Binder design handout: an antibody Fv against Energy transducer TonB

The target is Energy transducer TonB from Sphingorhabdus, and the binder is an antibody Fv, a heavy-chain and a light-chain variable domain.
Target sequence: MAMKPILYTGICAAMLCAAPCSASSAEGSGVASSVEAITADYPVRALREGRQGTVIVQVTVAPDGRPKSCLVSSSSGHADLDRAACTSAMRAGGFPPISAQAGERHYLRKAEFRIEE
Starting binder: VH: QVQLVQSGAEVKKPGASVKVSCKASGYTFTGYFISWVRQAPGQGIEWMGWINPEEGDPNYAQKVQGRVTMTTDRSTSTAYMDLRSLRSDDTAVYYCARFTSPGRPGPRSGGNDWVWGQGTTVTVSS VL: DVVMTQSPLSLPVTLGQPASISCRSSQSLQLEPGNNYLNWFQQRPGQSPRRLIYKASNRDSGVPDRFSGSGSGTDFTLKISRVEAEDVGFYYCMQYLLVPYTFGGGTKVEIK
Everything below is computed: a model's predicted structures and its scoring of the interface, not a laboratory assay, decide each answer. Residues are numbered sequentially along each chain as shown.

Q: Suppose someone swapped in light-chain V99Q, in the third CDR loop. Would that be an upgrade for binding?
A: No, the prediction is more of a wash, and the starting design remains the best design so far. V99 packs on the target's L71 and S73, and its backbone hydrogen-bonds to the target's Q58. Q99 keeps that backbone bond and the S73 packing, loses L71, and adds a side-chain hydrogen bond to the backbone of the target's V72. A polar contact probably makes up for a lost greasy one.

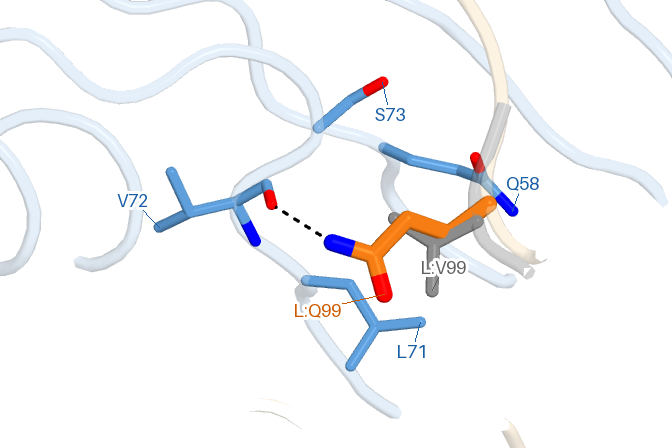
Light-chain V99Q, with the old side chain in gray, the new one in orange and the target's Q58, L71, V72 and S73 in blue. Dashes in these pictures mark polar contacts in a single prediction; the text counts only contacts that most of the models share.

Q: Would the candidate with heavy-chain G103N (third CDR loop) and light-chain Q30N (first CDR loop) bind the target better or worse than the best design so far?
A: Far worse, by prediction, so neither replacement is kept. G103 runs backbone to backbone with the target's T54 and S75, while Q30 only grazes the target's S33. With both changes the model no longer settles on a binding position, so there are no new contacts to read. N103 brings a side chain where glycine has none, which may crowd the strand, but the pair was not separated.

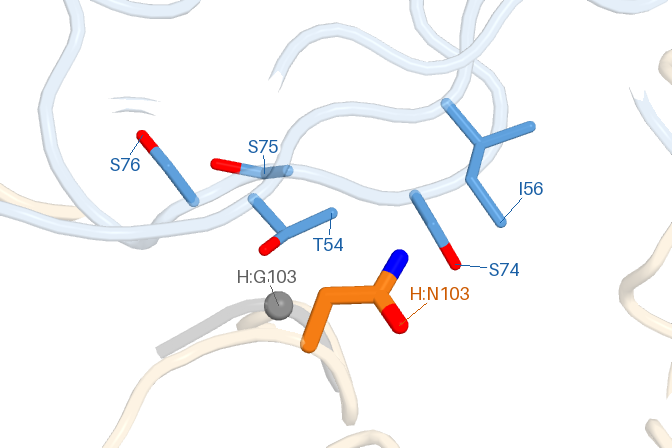
Heavy-chain G103N near the target's T54, I56, S74, S75 and S76.

Q: Summarise the binding consequence of heavy-chain F33V, in the first CDR loop.
A: Greatly reduced binding is predicted, and the best design so far stands. F33 lays its aromatic ring on the target's S75 and G77. With V33 the model cannot place the binder with any confidence. Valine is also hydrophobic, so greasiness alone seems not to be enough; its smaller, non-aromatic side chain probably covers too little of this surface.

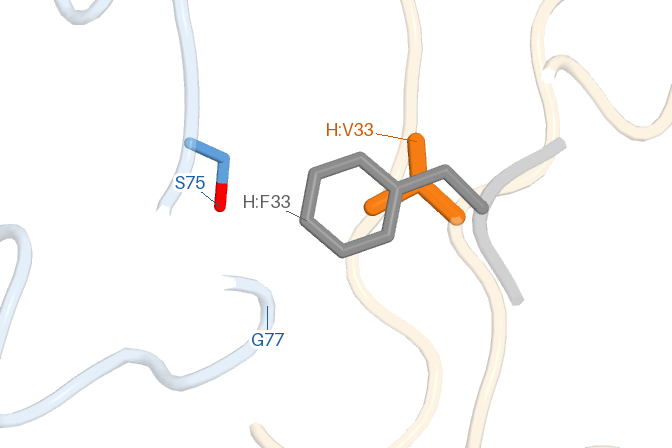
Heavy-chain F33V, laid onto the earlier design's pose, with the target's S75 and G77.

Q: Suppose someone swapped in heavy-chain F33Y at the same position. Would that be an upgrade for binding?
A: No, a large downgrade is predicted, and F33 stays. Tyrosine keeps the ring that packs on the target's S75 and G77 and adds only a hydroxyl, yet the model again loses a dependable binding position. The added polar group may be unwelcome where the plain ring sat, though with no trustworthy pose that remains a guess.

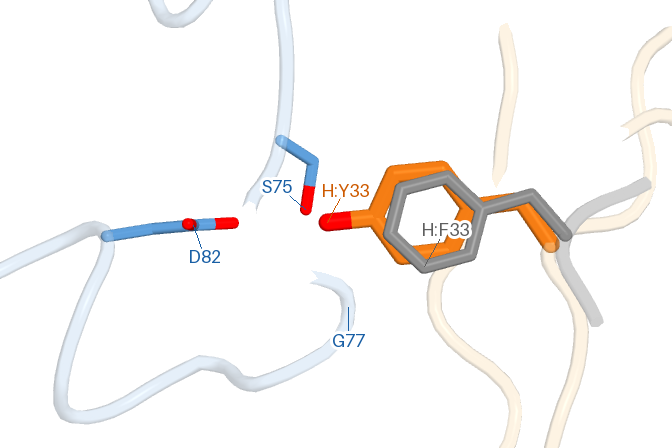
Heavy-chain F33Y, laid onto the earlier design's pose, with the target's S75, G77 and D82.

Q: Would the candidate with heavy-chain E54Y (second CDR loop) and heavy-chain S101D (third CDR loop) bind the target better or worse than the best design so far?
A: Far worse, according to the prediction, and both replacements are dropped. E54 has only slight contact with the target's G77 and H78. S101 does more: its side chain hydrogen-bonds to the backbone of the target's S75 and G77, and it packs on S75. The model finds no reliable placement for the pair. Aspartate is larger and charged, which may not suit S101's spot, but E54Y could share the blame.

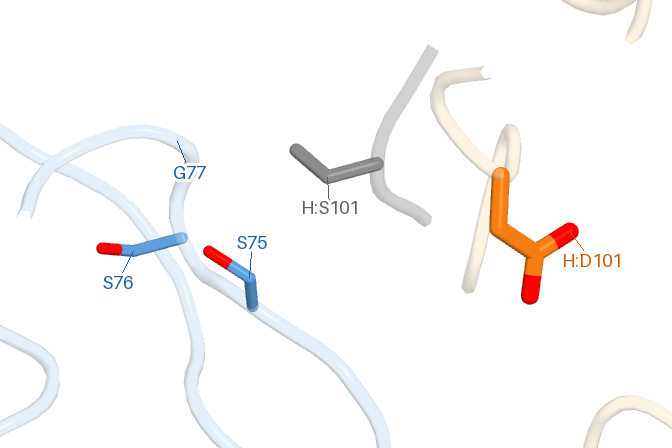
Heavy-chain S101D, laid onto the earlier design's pose, with the target's S75, S76 and G77.

Q: Summarise the binding consequence of light-chain L98F, in the third CDR loop.
A: Greatly enhanced binding is predicted, and this candidate becomes the best design so far. L98 packs on the target's Q58 and L108. F98 gives up Q58 but stays on L108, and its neighbour, light-chain L97, now also packs on the target's I56. The likely reason is that a broad aromatic ring suits the hydrophobic L108 better than leucine does.

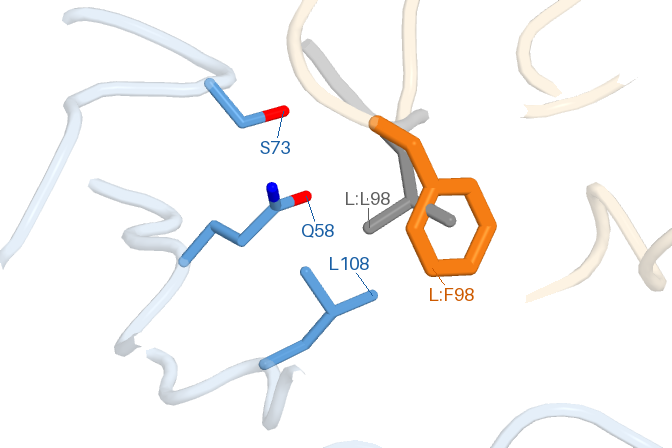
Light-chain L98F beside the target's Q58, S73 and L108.

Q: Suppose someone swapped in heavy-chain G103L, in the third CDR loop. Would that be an upgrade for binding?
A: No, a large downgrade is predicted, and G103 stays. L103 does find hydrophobic contact, packing on the target's I56 and S74, with a backbone hydrogen bond to S74. But the binder shifts, and the backbone pairing with the target's T54 and S75 goes. Heavy-chain S101 loses its bond to G77, and heavy-chain P105 loses its packing on Q52 and G53. The bulk of leucine probably forces the loop out of place.

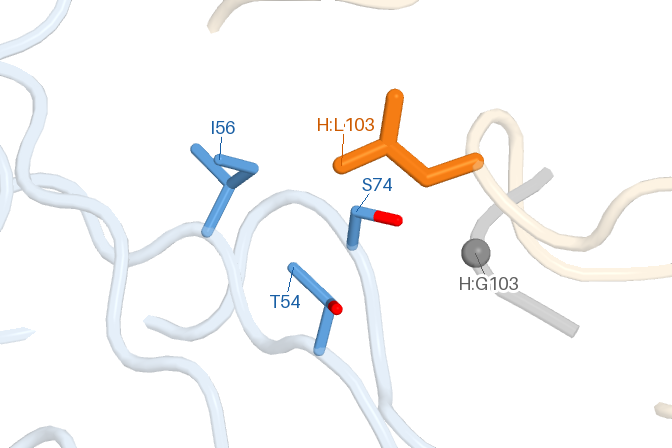
Heavy-chain G103L, with the old binder laid onto the new pose, and the target's T54, I56 and S74.

Q: Would the candidate with heavy-chain S101D and light-chain V99T, both in third CDR loops, bind the target better or worse than the best design so far?
A: Far worse, as predicted, so the best design so far is unchanged. S101 bonds to the backbone of the target's S75 and G77, and V99 packs on the target's L71 and S73. With both replaced, no pose can be trusted. S101D has now appeared in two failing pairs, which fits a site that dislikes a bulkier, charged side chain, though it has not been tried alone.

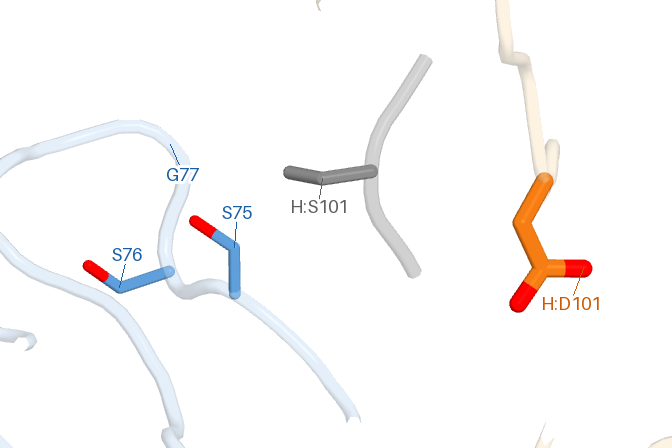
Heavy-chain S101D, laid onto the earlier design's pose, with the target's S75, S76 and G77.

Q: Summarise the binding consequence of light-chain E32D together with light-chain Y37L, both in the first CDR loop.
A: Enhanced binding is predicted, and both replacements carry forward. D32 keeps the salt bridge that E32 makes with the target's K110, as its negative charge allows. Y37 packs on the target's I56, whereas L37 has no lasting contact. Elsewhere, heavy-chain E55 gains contacts with the target's H78 and A79, while heavy-chain S101 loses its bond to G77. The contacts do not show which replacement helps.

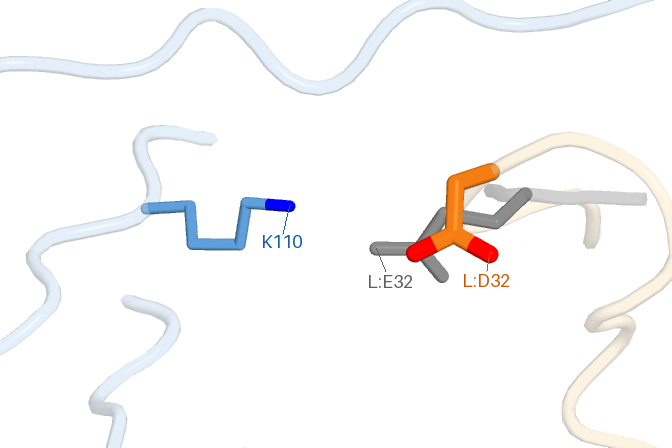
Light-chain E32D and the target's K110.

Q: Suppose someone swapped in heavy-chain G103S and heavy-chain P105N, both in the third CDR loop. Would that be an upgrade for binding?
A: No, a downgrade is predicted, and neither is kept. S103 looks well connected, with side-chain and backbone hydrogen bonds to the target's T54, S74 and S75. P105, which packs on the target's Q52 and G53, becomes N105 and loses that hold. Losing the proline's hydrophobic packing may outweigh the new polar contacts, but the two changes came together.

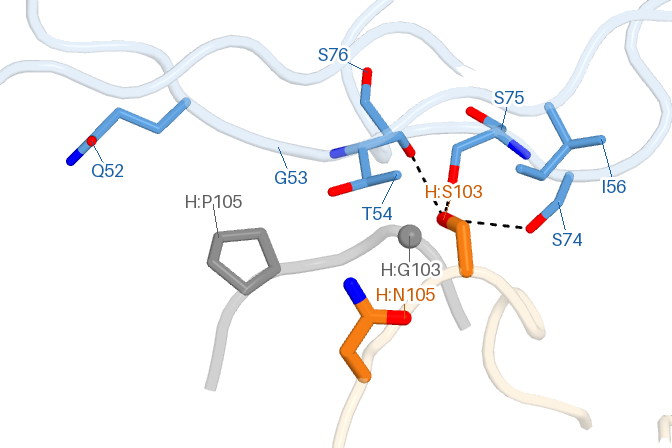
Heavy-chain G103S and P105N near the target's Q52, G53, T54, I56, S74, S75 and S76.

Q: Would the candidate with light-chain D32G (first CDR loop) and light-chain Y101W (third CDR loop) bind the target better or worse than the best design so far?
A: Far worse, the model predicts, and the best design so far holds. D32 forms a salt bridge with the target's K110; G32 has no charge and merely brushes A32 and S33. W101 keeps the side-chain hydrogen bond that Y101 makes to the backbone of the target's S73. The lost charge pair is the clearest change, although tryptophan's part cannot be ruled out.

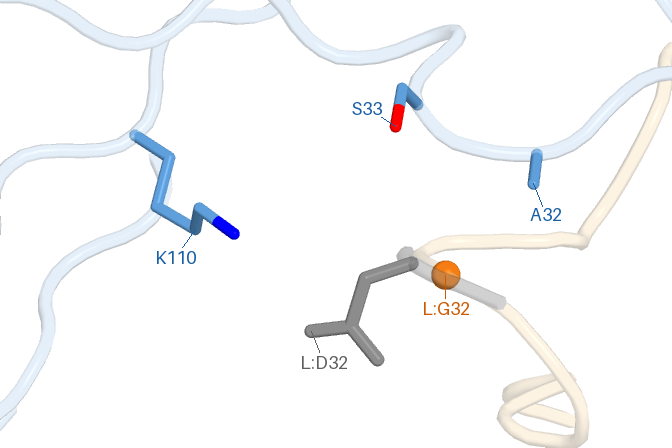
Light-chain D32G with the target's A32, S33 and K110.

Q: Summarise the binding consequence of heavy-chain R104Q (third CDR loop) together with light-chain Q30L (first CDR loop).
A: Enhanced binding is predicted, and both replacements join the best design so far. Residue 104 makes only light contact with the target's S75 and S76 before and after. L30 does more than Q30: it packs on the target's S33 and bonds to it through its backbone. Light-chain S28 and L31 gain hydrogen bonds to the target's A32, S33 and S34, while heavy-chain E55 loses its contacts with H78 and A79. The new contacts cluster around L30, but R104Q may also contribute.

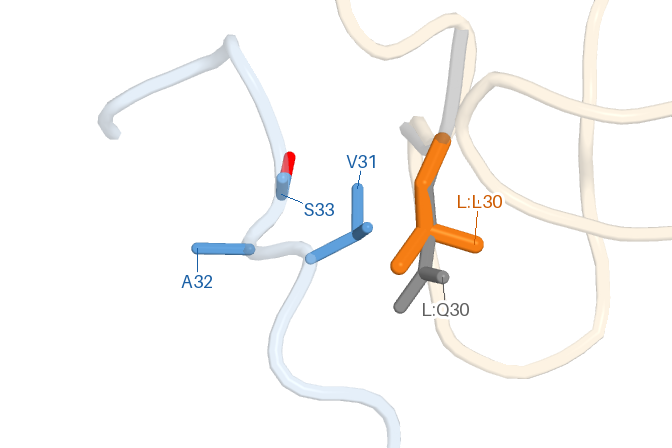
Light-chain Q30L with the target's V31, A32 and S33.

Q: Suppose someone swapped in light-chain F98T, in the third CDR loop. Would that be an upgrade for binding?
A: No, a large downgrade is predicted, and F98 stays. F98 packs on the target's S34 and L108; T98 keeps only L108. Light-chain L97 also loses the target's I56, and S28 loses its backbone bond to S34, while heavy-chain E55 regains a bond to A79. Threonine is small and partly polar, so it probably covers L108 poorly.

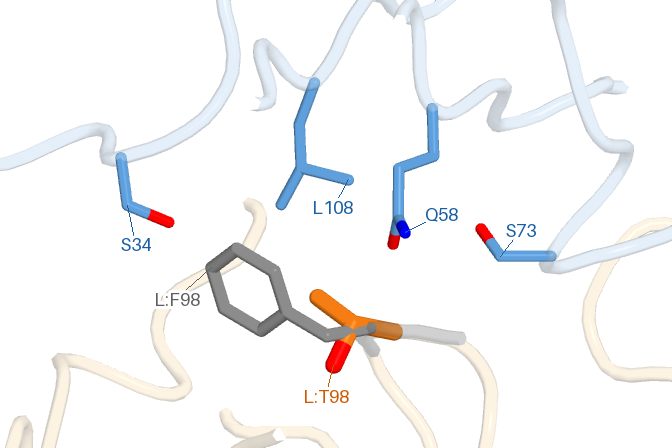
Light-chain F98T with the target's S34, Q58, S73 and L108.

Q: Would the candidate with heavy-chain P102S (third CDR loop) and light-chain L30I (first CDR loop) bind the target better or worse than the best design so far?
A: Far worse, by prediction, so both are set aside. On paper the local contacts grow: S102 hydrogen-bonds to the target's S74, where P102 made only slight contact, and I30 packs on V31 and S33 and pairs its backbone with S34. Light-chain S28 loses its bond to A32, and F98 loses S34. These modest losses do not explain so large a drop.

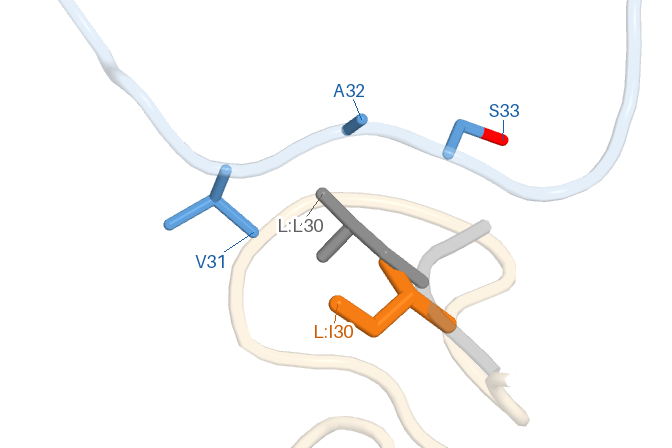
Light-chain L30I with the target's V31, A32 and S33.

Q: Summarise the binding consequence of heavy-chain G103M (third CDR loop) together with light-chain L37K (first CDR loop).
A: Greatly reduced binding is predicted, and the best design so far stays. M103 packs on the target's T54, I56 and S74, but the backbone hydrogen bonds that G103 makes to T54 and S74 disappear. Heavy-chain P105 also loses Q52, and light-chain S28 loses its bonds to A32 and S34. L37 hardly meets the target's I56, and K37 holds nothing. As with leucine, a bulky side chain at 103 probably costs the backbone pairing, but this pair is not separated.

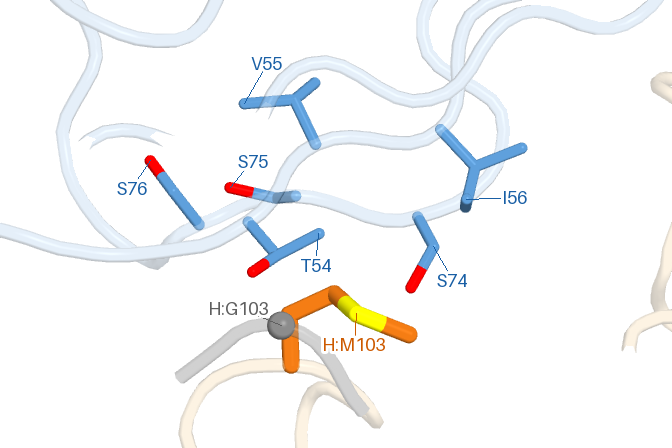
Heavy-chain G103M with the target's T54, V55, I56, S74, S75 and S76.

Q: Suppose someone swapped in light-chain L37E, in the first CDR loop. Would that be an upgrade for binding?
A: No, it is predicted to be more of a wash, and the best design so far is unchanged. L37 has only marginal contact with the target's I56, and E37 has none that lasts. A residue doing so little at the interface can probably change from greasy to charged at little cost.

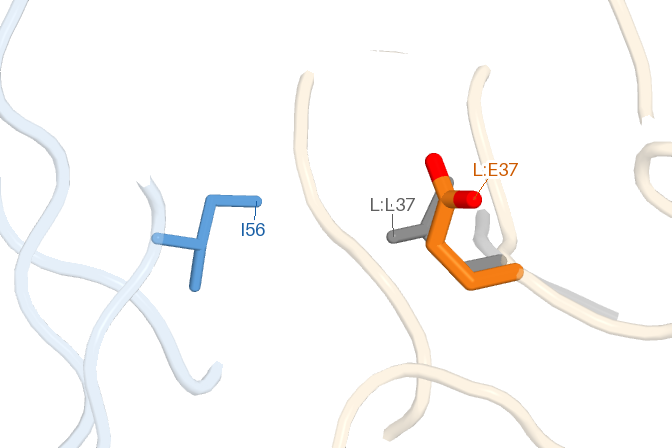
Light-chain L37E and the target's I56.

Q: Would the candidate with heavy-chain F33Y and light-chain D32E, both in first CDR loops, bind the target better or worse than the best design so far?
A: Worse, by prediction, and neither is kept. Y33 still packs on the target's S75 and adds hydrogen bonds to S75 and to the backbone of G77. E32 keeps the salt bridge with K110. The contacts therefore do not explain the drop, and the pair leaves open which change matters more.

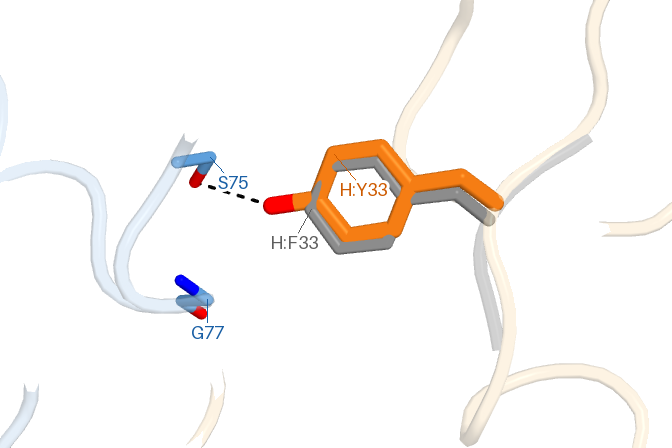
Heavy-chain F33Y with the target's S75 and G77.

The best design overall carries light-chain Q30L, E32D, Y37L and L98F and heavy-chain R104Q, and is predicted to bind far better than the start.
Final binder: VH: QVQLVQSGAEVKKPGASVKVSCKASGYTFTGYFISWVRQAPGQGIEWMGWINPEEGDPNYAQKVQGRVTMTTDRSTSTAYMDLRSLRSDDTAVYYCARFTSPGQPGPRSGGNDWVWGQGTTVTVSS VL: DVVMTQSPLSLPVTLGQPASISCRSSQSLLLDPGNNLLNWFQQRPGQSPRRLIYKASNRDSGVPDRFSGSGSGTDFTLKISRVEAEDVGFYYCMQYLFVPYTFGGGTKVEIK

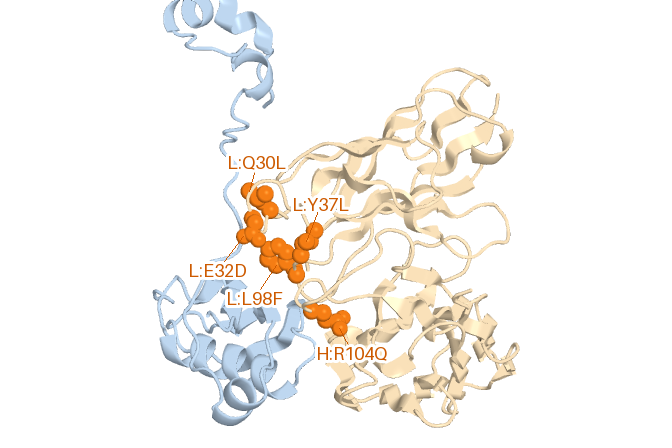
The whole final complex, with the target in pale blue, the binder in pale orange and the side chains that differ from the start as orange spheres.

What does this target want from a binder? The predictions favor phenylalanine at heavy-chain 33, against the target's S75 and G77; valine and tyrosine each fall far short alone. They favor glycine at heavy-chain 103, where the backbone meets the target's T54 and S74. Leucine fails there alone, and asparagine, serine and methionine all sit in losing pairs, so added hydrogen bonds or greasy contacts are no guarantee. Small, neutral serine looks safest at heavy-chain 101, and proline at 105 is worth keeping for its packing on Q52, though both lessons rest on paired changes.

On the light chain, the clearest preference is an aromatic ring at 98 over the target's L108: phenylalanine beats both leucine and threonine. Position 32 appears to need an acid facing the target's K110; whether aspartate beats glutamate is unsettled. Leucine at 30 arrived with a gain and isoleucine with a loss, each alongside another change. Positions 99 and 37 look more forgiving, since V99Q and L37E change little. Above all, avoid bulk at heavy-chain 103, and do not judge a candidate by its contacts alone.